# Side-chain changes in a nanobody against a Streptomyces ATPase domain

The target was a histidine kinase/HSP90-like ATPase domain-containing protein from Streptomyces: MRIAAPLKARDARAEVSRLLAGVAGERCVNDALLVVSELISNADRHGGGLREFAAGVEDGHLWLEVADHSEVLPESAAHDPLVPGGFGWSLVRRLSAEARIRPWTAGDGPGKTIVVSLRLE

The starting binder was a nanobody of 122 residues: EVQLVESGGGLVQPGGSLTLSCAASGSTSRINFMAWYRQAPGKKRELVAGITRFGNTRYMDSVKGRFTISRDNAKNSVYLQMNSLRAEDTAVYYCAAELMGPVDEDGENIYWGQGTLVTVSS

The site lay mainly across the target's β-strands, where Trp63, Trp104 and Val115 sat among charged residues such as Glu65, Arg100 and Arg102. All three of the nanobody's binding loops, CDR1 to CDR3, reached this surface. Numbering is sequential along each chain and follows no antibody scheme.

Every structure and binding outcome here was computed, not measured. Each variant was built from, and compared with, the best design so far, called the template.

## Asparagine 109 to proline

Changing asparagine 109 to proline appeared detrimental to predicted binding, and the template stayed. This CDR3 asparagine had only grazed target Arg100. The variant could not be placed reliably, so contacts offered no explanation.

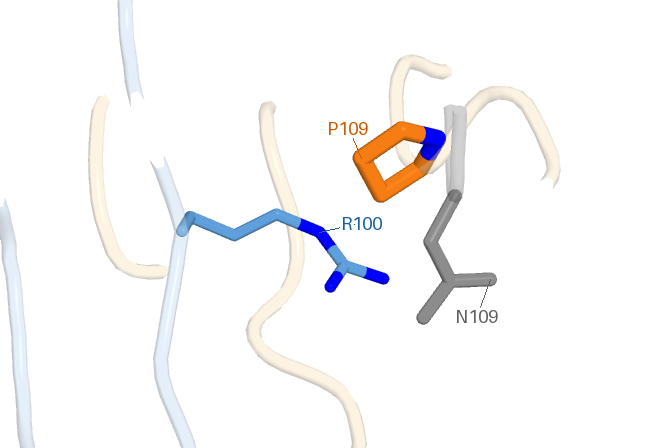
Asparagine 109 to proline near target Arg100, with the old side chain gray, the new one orange and target residues blue. Dashes in these pictures mark polar contacts in a single prediction; a bond that most other predictions lack is treated as absent in the text.

## Asparagine 32 to phenylalanine

For the asparagine 32 to phenylalanine variant, predicted binding was far better, and it became the template. In CDR1, the asparagine had hydrogen-bonded to target Arg102 and touched Val115. The ring gave up that bond but lay against both Val115 and Arg100, probably burying more nonpolar surface. In CDR2, binder Thr52 and Arg53 gained hydrogen bonds to target Glu65.

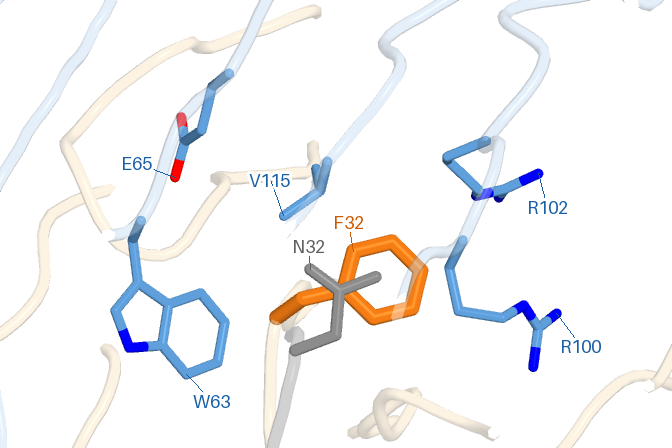
Asparagine 32 to phenylalanine, with target Trp63, Glu65, Arg100, Arg102 and Val115.

## Glycine 101 to valine and asparagine 109 to proline

Against the template, glycine 101 to valine with asparagine 109 to proline won on predicted binding, and both CDR3 changes were carried forward. Valine kept glycine's backbone hydrogen bond to target Ala99 and added packing against Arg100, which the proline only brushed. Binder Glu98 gained a salt bridge to that arginine, and binder Val103 a backbone bond to target Ala97. Since proline alone had lost earlier, valine was the likelier contributor, though it was never tried separately.

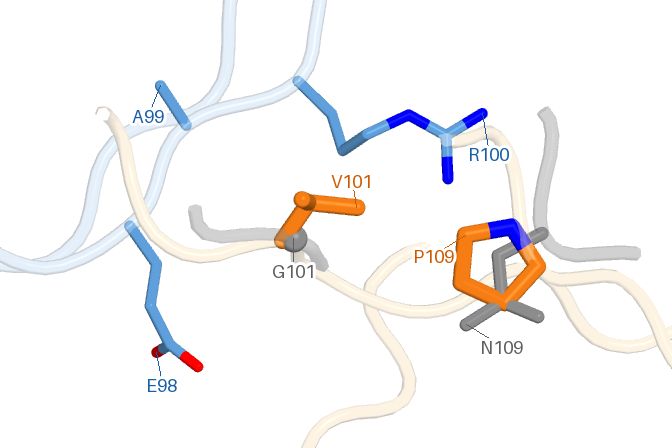
Glycine 101 to valine and asparagine 109 to proline, with target Glu98, Ala99 and Arg100.

## Glutamate 98 to arginine

With glutamate 98 changed to arginine, the nanobody was predicted to be a far weaker binder, and the change was dropped. This CDR3 glutamate had formed salt bridges with target Arg100 and Arg102. No dependable pose emerged, but a positive charge facing those arginines would plausibly be repelled.

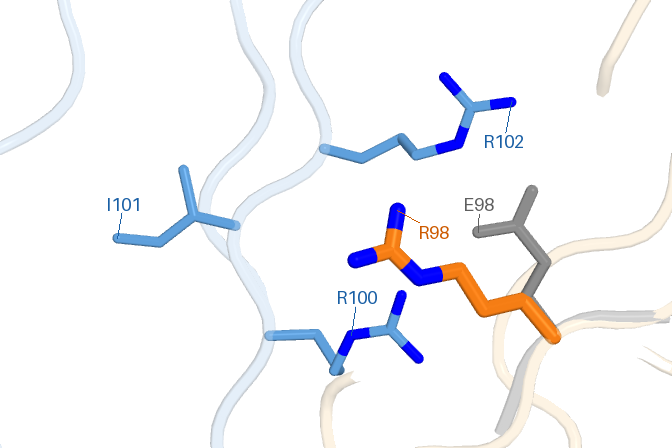
Glutamate 98 to arginine, laid onto the template's pose, with target Arg100, Ile101 and Arg102.

## Phenylalanine 33 to tryptophan

Changing phenylalanine 33 to tryptophan appeared inconsequential for modelled binding and was not kept. The larger CDR1 ring preserved the contact with target Arg102 and also reached Trp104, but the extra reach brought no evident advantage.

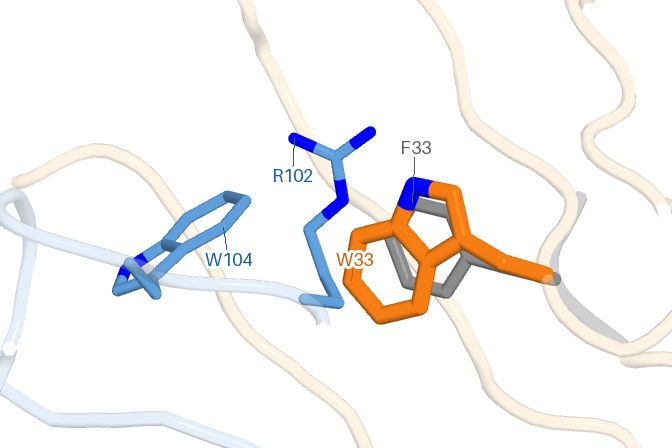
Phenylalanine 33 to tryptophan, with target Arg102 and Trp104.

## Asparagine 56 to tryptophan and arginine 58 to valine

For the variant combining asparagine 56 to tryptophan and arginine 58 to valine, computed binding hardly differed, so the template stood. In CDR2, tryptophan traded a hydrogen bond to target Glu65 for broader packing across Arg51, Glu52, Ala67 and Trp104. Valine touched target Trp104, as arginine had. Gains and losses may have cancelled.

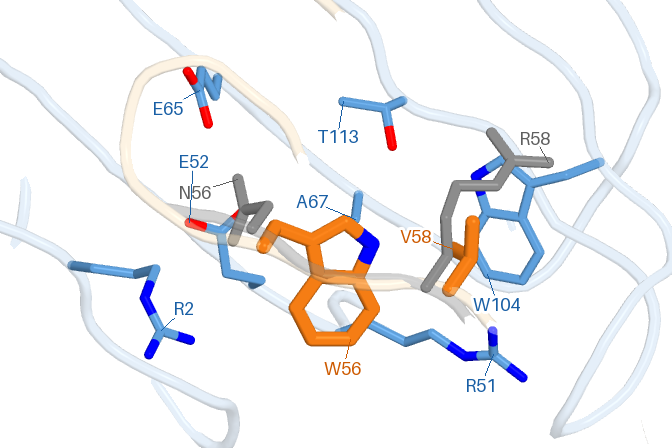
Asparagine 56 to tryptophan and arginine 58 to valine, with target Arg51, Glu52, Glu65, Ala67 and Trp104.

## Phenylalanine 32 to asparagine

Against the template, returning phenylalanine 32 to asparagine lost on predicted binding, so the ring stayed. It had covered target Arg100, Arg102 and Val115, whereas asparagine reached only Val115. Binder Met100 and Val101 also lost their packing against target Arg100, suggesting that the ring supported neighbouring contacts.

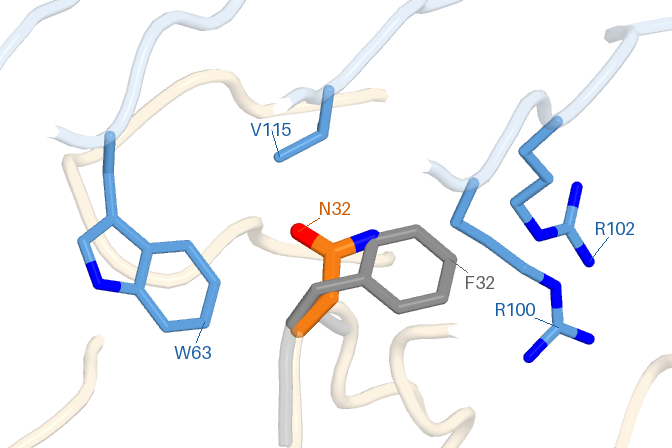
Phenylalanine 32 to asparagine, with target Trp63, Arg100, Arg102 and Val115.

## Phenylalanine 33 to tyrosine

The phenylalanine 33 to tyrosine variant was modelled as a roughly equal binder and was set aside. Either ring rested against target Arg102, and the added hydroxyl found no new partner.

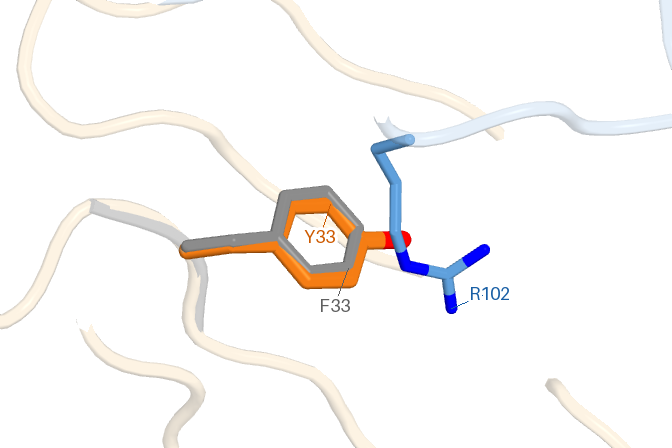
Phenylalanine 33 to tyrosine, with target Arg102.

## Phenylalanine 33 to arginine and tyrosine 59 to phenylalanine

Together, phenylalanine 33 to arginine and tyrosine 59 to phenylalanine appeared highly detrimental to predicted binding, and neither was kept. Binder Phe33 had leaned on target Arg102, while Tyr59 in CDR2 had made a backbone hydrogen bond with target Gly107. Charge repulsion from Arg102 was a plausible cause, but the variant's pose was uncertain and the changes were not separated.

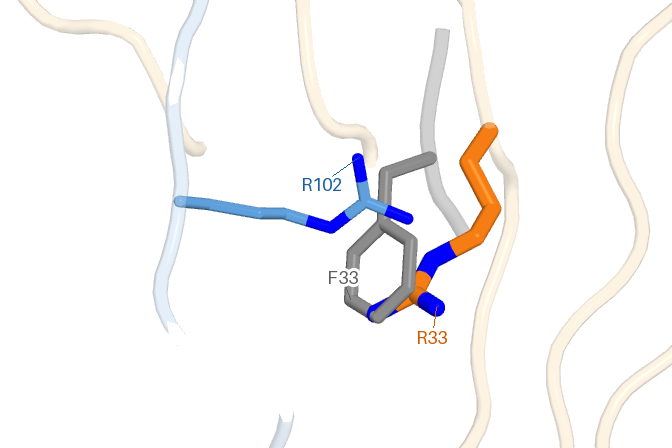
Phenylalanine 33 to arginine, with target Arg102.

## Asparagine 56 to isoleucine

For the asparagine 56 to isoleucine variant, computed binding was better, making it the new template. Asparagine had touched target Glu52 and hydrogen-bonded to Glu65. Isoleucine packed against both, as well as Arg2, Ala54 and Ala67. Its branched hydrocarbon probably suited the alanines and the carbon stems of the charged residues.

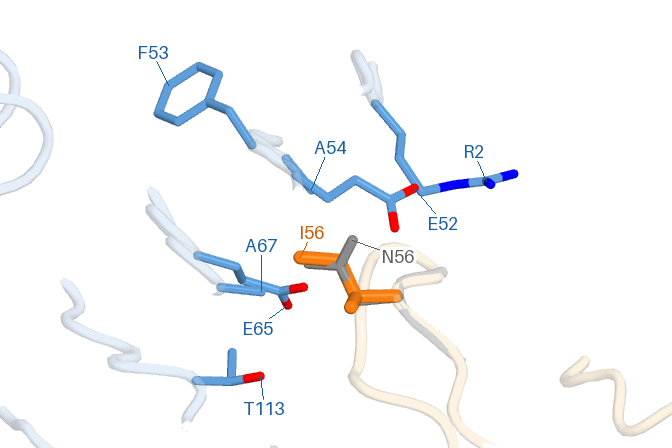
Asparagine 56 to isoleucine, with target Arg2, Glu52, Ala54, Glu65 and Ala67.

## Phenylalanine 32 to isoleucine

Against the template, phenylalanine 32 to isoleucine lost heavily on predicted binding and was discarded. Isoleucine still met target Trp63, Arg100 and Val115 but missed Arg102, and CDR3 lost its backbone bonds to target Ala97 and Ala99. Hydrophobicity alone seemed insufficient here, perhaps because a flat ring fits better against arginines.

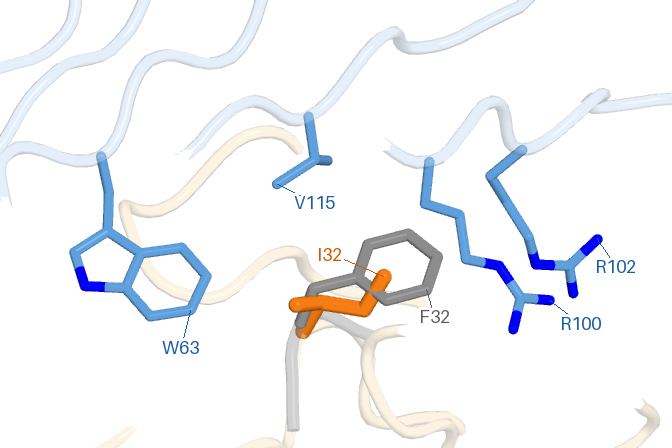
Phenylalanine 32 to isoleucine, with target Trp63, Arg100, Arg102 and Val115.

## Arginine 53 to asparagine and isoleucine 56 to asparagine

Arginine 53 to asparagine with isoleucine 56 to asparagine gave a weaker predicted binder, leaving the template in place. Position 53 lost its salt bridge to target Glu58 and most of its contact with Trp63. Position 56 exchanged broad packing for hydrogen bonds to target Glu52 and Glu65. Because that reversal undid an earlier gain, the cost of losing the arginine remained unclear.

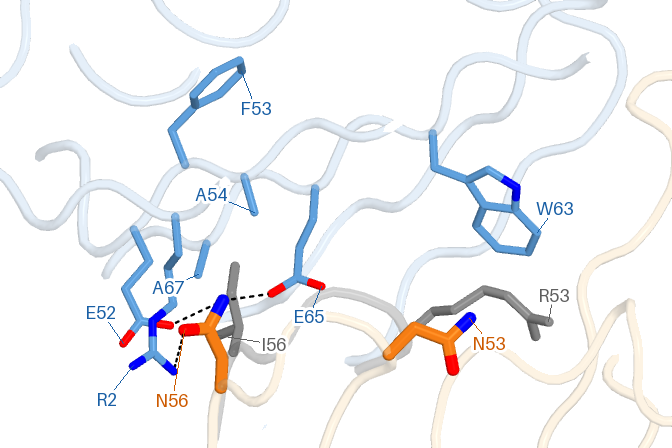
Arginine 53 and isoleucine 56 each changed to asparagine, with target Arg2, Glu52, Trp63 and Glu65.

## Serine 29 to asparagine

Changing serine 29 to asparagine appeared neutral for computed binding, and serine stayed. Both side chains merely skimmed target Asp59 and Trp63, consistent with a peripheral CDR1 position.

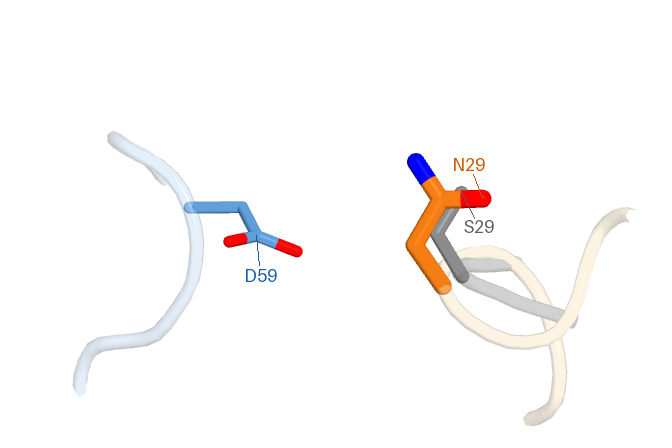
Serine 29 to asparagine, with target Asp59.

## Leucine 99 to glycine

For the leucine 99 to glycine variant, predicted binding was about the same, and leucine was retained. This CDR3 position held target Arg100 through a backbone hydrogen bond, which glycine also supplied.

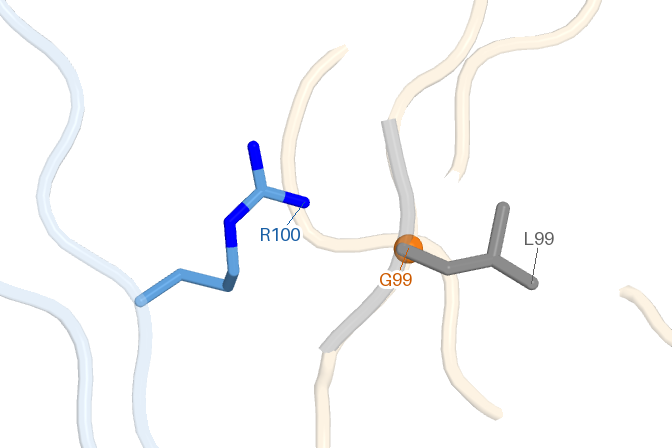
Leucine 99 to glycine, with target Arg100.

## Glycine 55 to glutamine

Against the template, glycine 55 to glutamine roughly tied on modelled binding and was not adopted. The CDR2 backbone still hydrogen-bonded to target Arg2, and the new side chain added no contact.

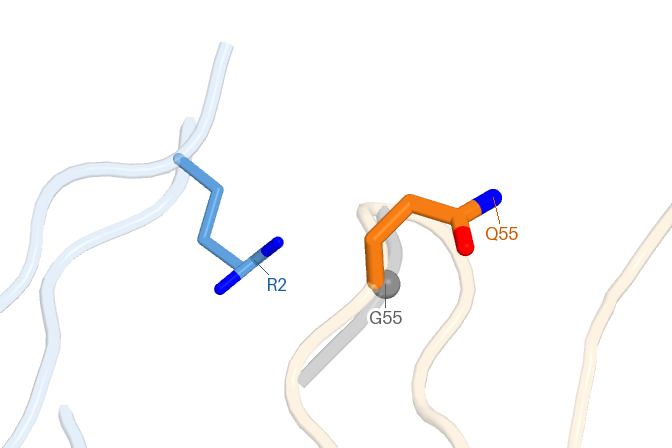
Glycine 55 to glutamine, with target Arg2.

## Arginine 30 to methionine and leucine 99 to isoleucine

The variant pairing arginine 30 to methionine with leucine 99 to isoleucine was predicted to be a weaker binder and was dropped. In CDR1, methionine still touched target Glu98 but could not replace arginine's salt bridge. Isoleucine preserved the backbone bond to target Arg100. The lost charge pair was the likelier cause, although neither change was tried alone.

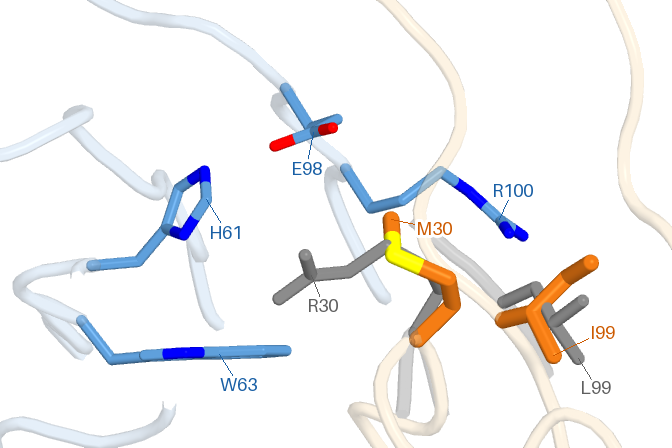
Arginine 30 to methionine and leucine 99 to isoleucine, with target His61, Trp63, Glu98 and Arg100.

## Tyrosine 59 to glutamine

Changing tyrosine 59 to glutamine appeared to matter little for predicted binding, and the template stayed. The backbone bond to target Gly107 gave way to faint contacts with Trp104, Ala106 and Gly107, suggesting that this bond was dispensable.

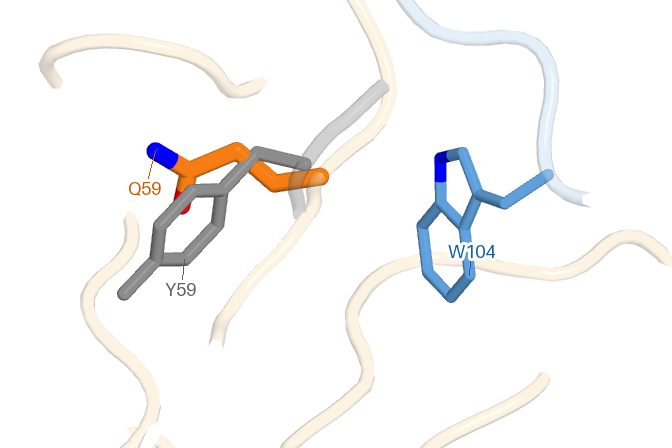
Tyrosine 59 to glutamine, with target Trp104.

## The resulting design

The best design carried asparagine 32 to phenylalanine, asparagine 56 to isoleucine, glycine 101 to valine and asparagine 109 to proline. It had a confidently modelled interface and was predicted to bind far better than the start.

Its sequence was: EVQLVESGGGLVQPGGSLTLSCAASGSTSRIFFMAWYRQAPGKKRELVAGITRFGITRYMDSVKGRFTISRDNAKNSVYLQMNSLRAEDTAVYYCAAELMVPVDEDGEPIYWGQGTLVTVSS

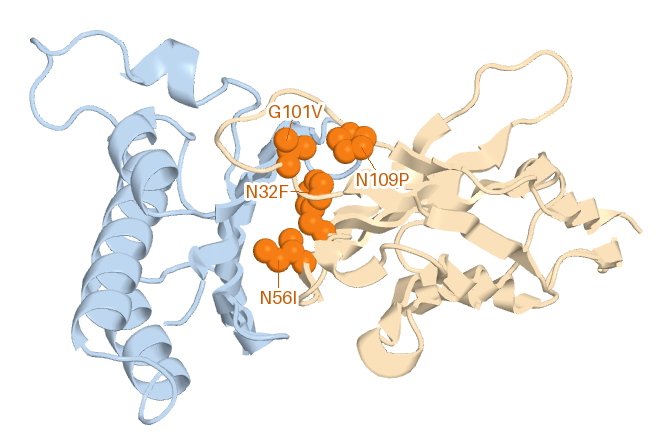
The whole final complex, with the target pale blue, the binder pale orange and side chains that differ from the start as orange spheres.

## What this target wants from a binder

The predictions favored nonpolar packing amid the target's charged side chains. The clearest preference was for phenylalanine at binder position 32, against target Trp63, Arg100, Arg102 and Val115. Isoleucine suited position 56, and valine at 101, tried only alongside proline at 109, added packing while preserving backbone pairing with the target.

They also favored complementary charges: binder Glu98 facing target Arg100 and Arg102 and, less certainly, binder Arg30 and Arg53 facing target Glu98 and Glu58, respectively. Binder position 33 accepted every aromatic ring tried, while positions 29, 55, 59 and 99 each tolerated a single change without gain. Binder Phe54 and Met100 packed broadly around target Trp63 but were never varied.

By these predictions, the changes to avoid were removing the ring at position 32, trading packing for polar bonds at 56, and bringing positive charge up to the target's Arg100 and Arg102.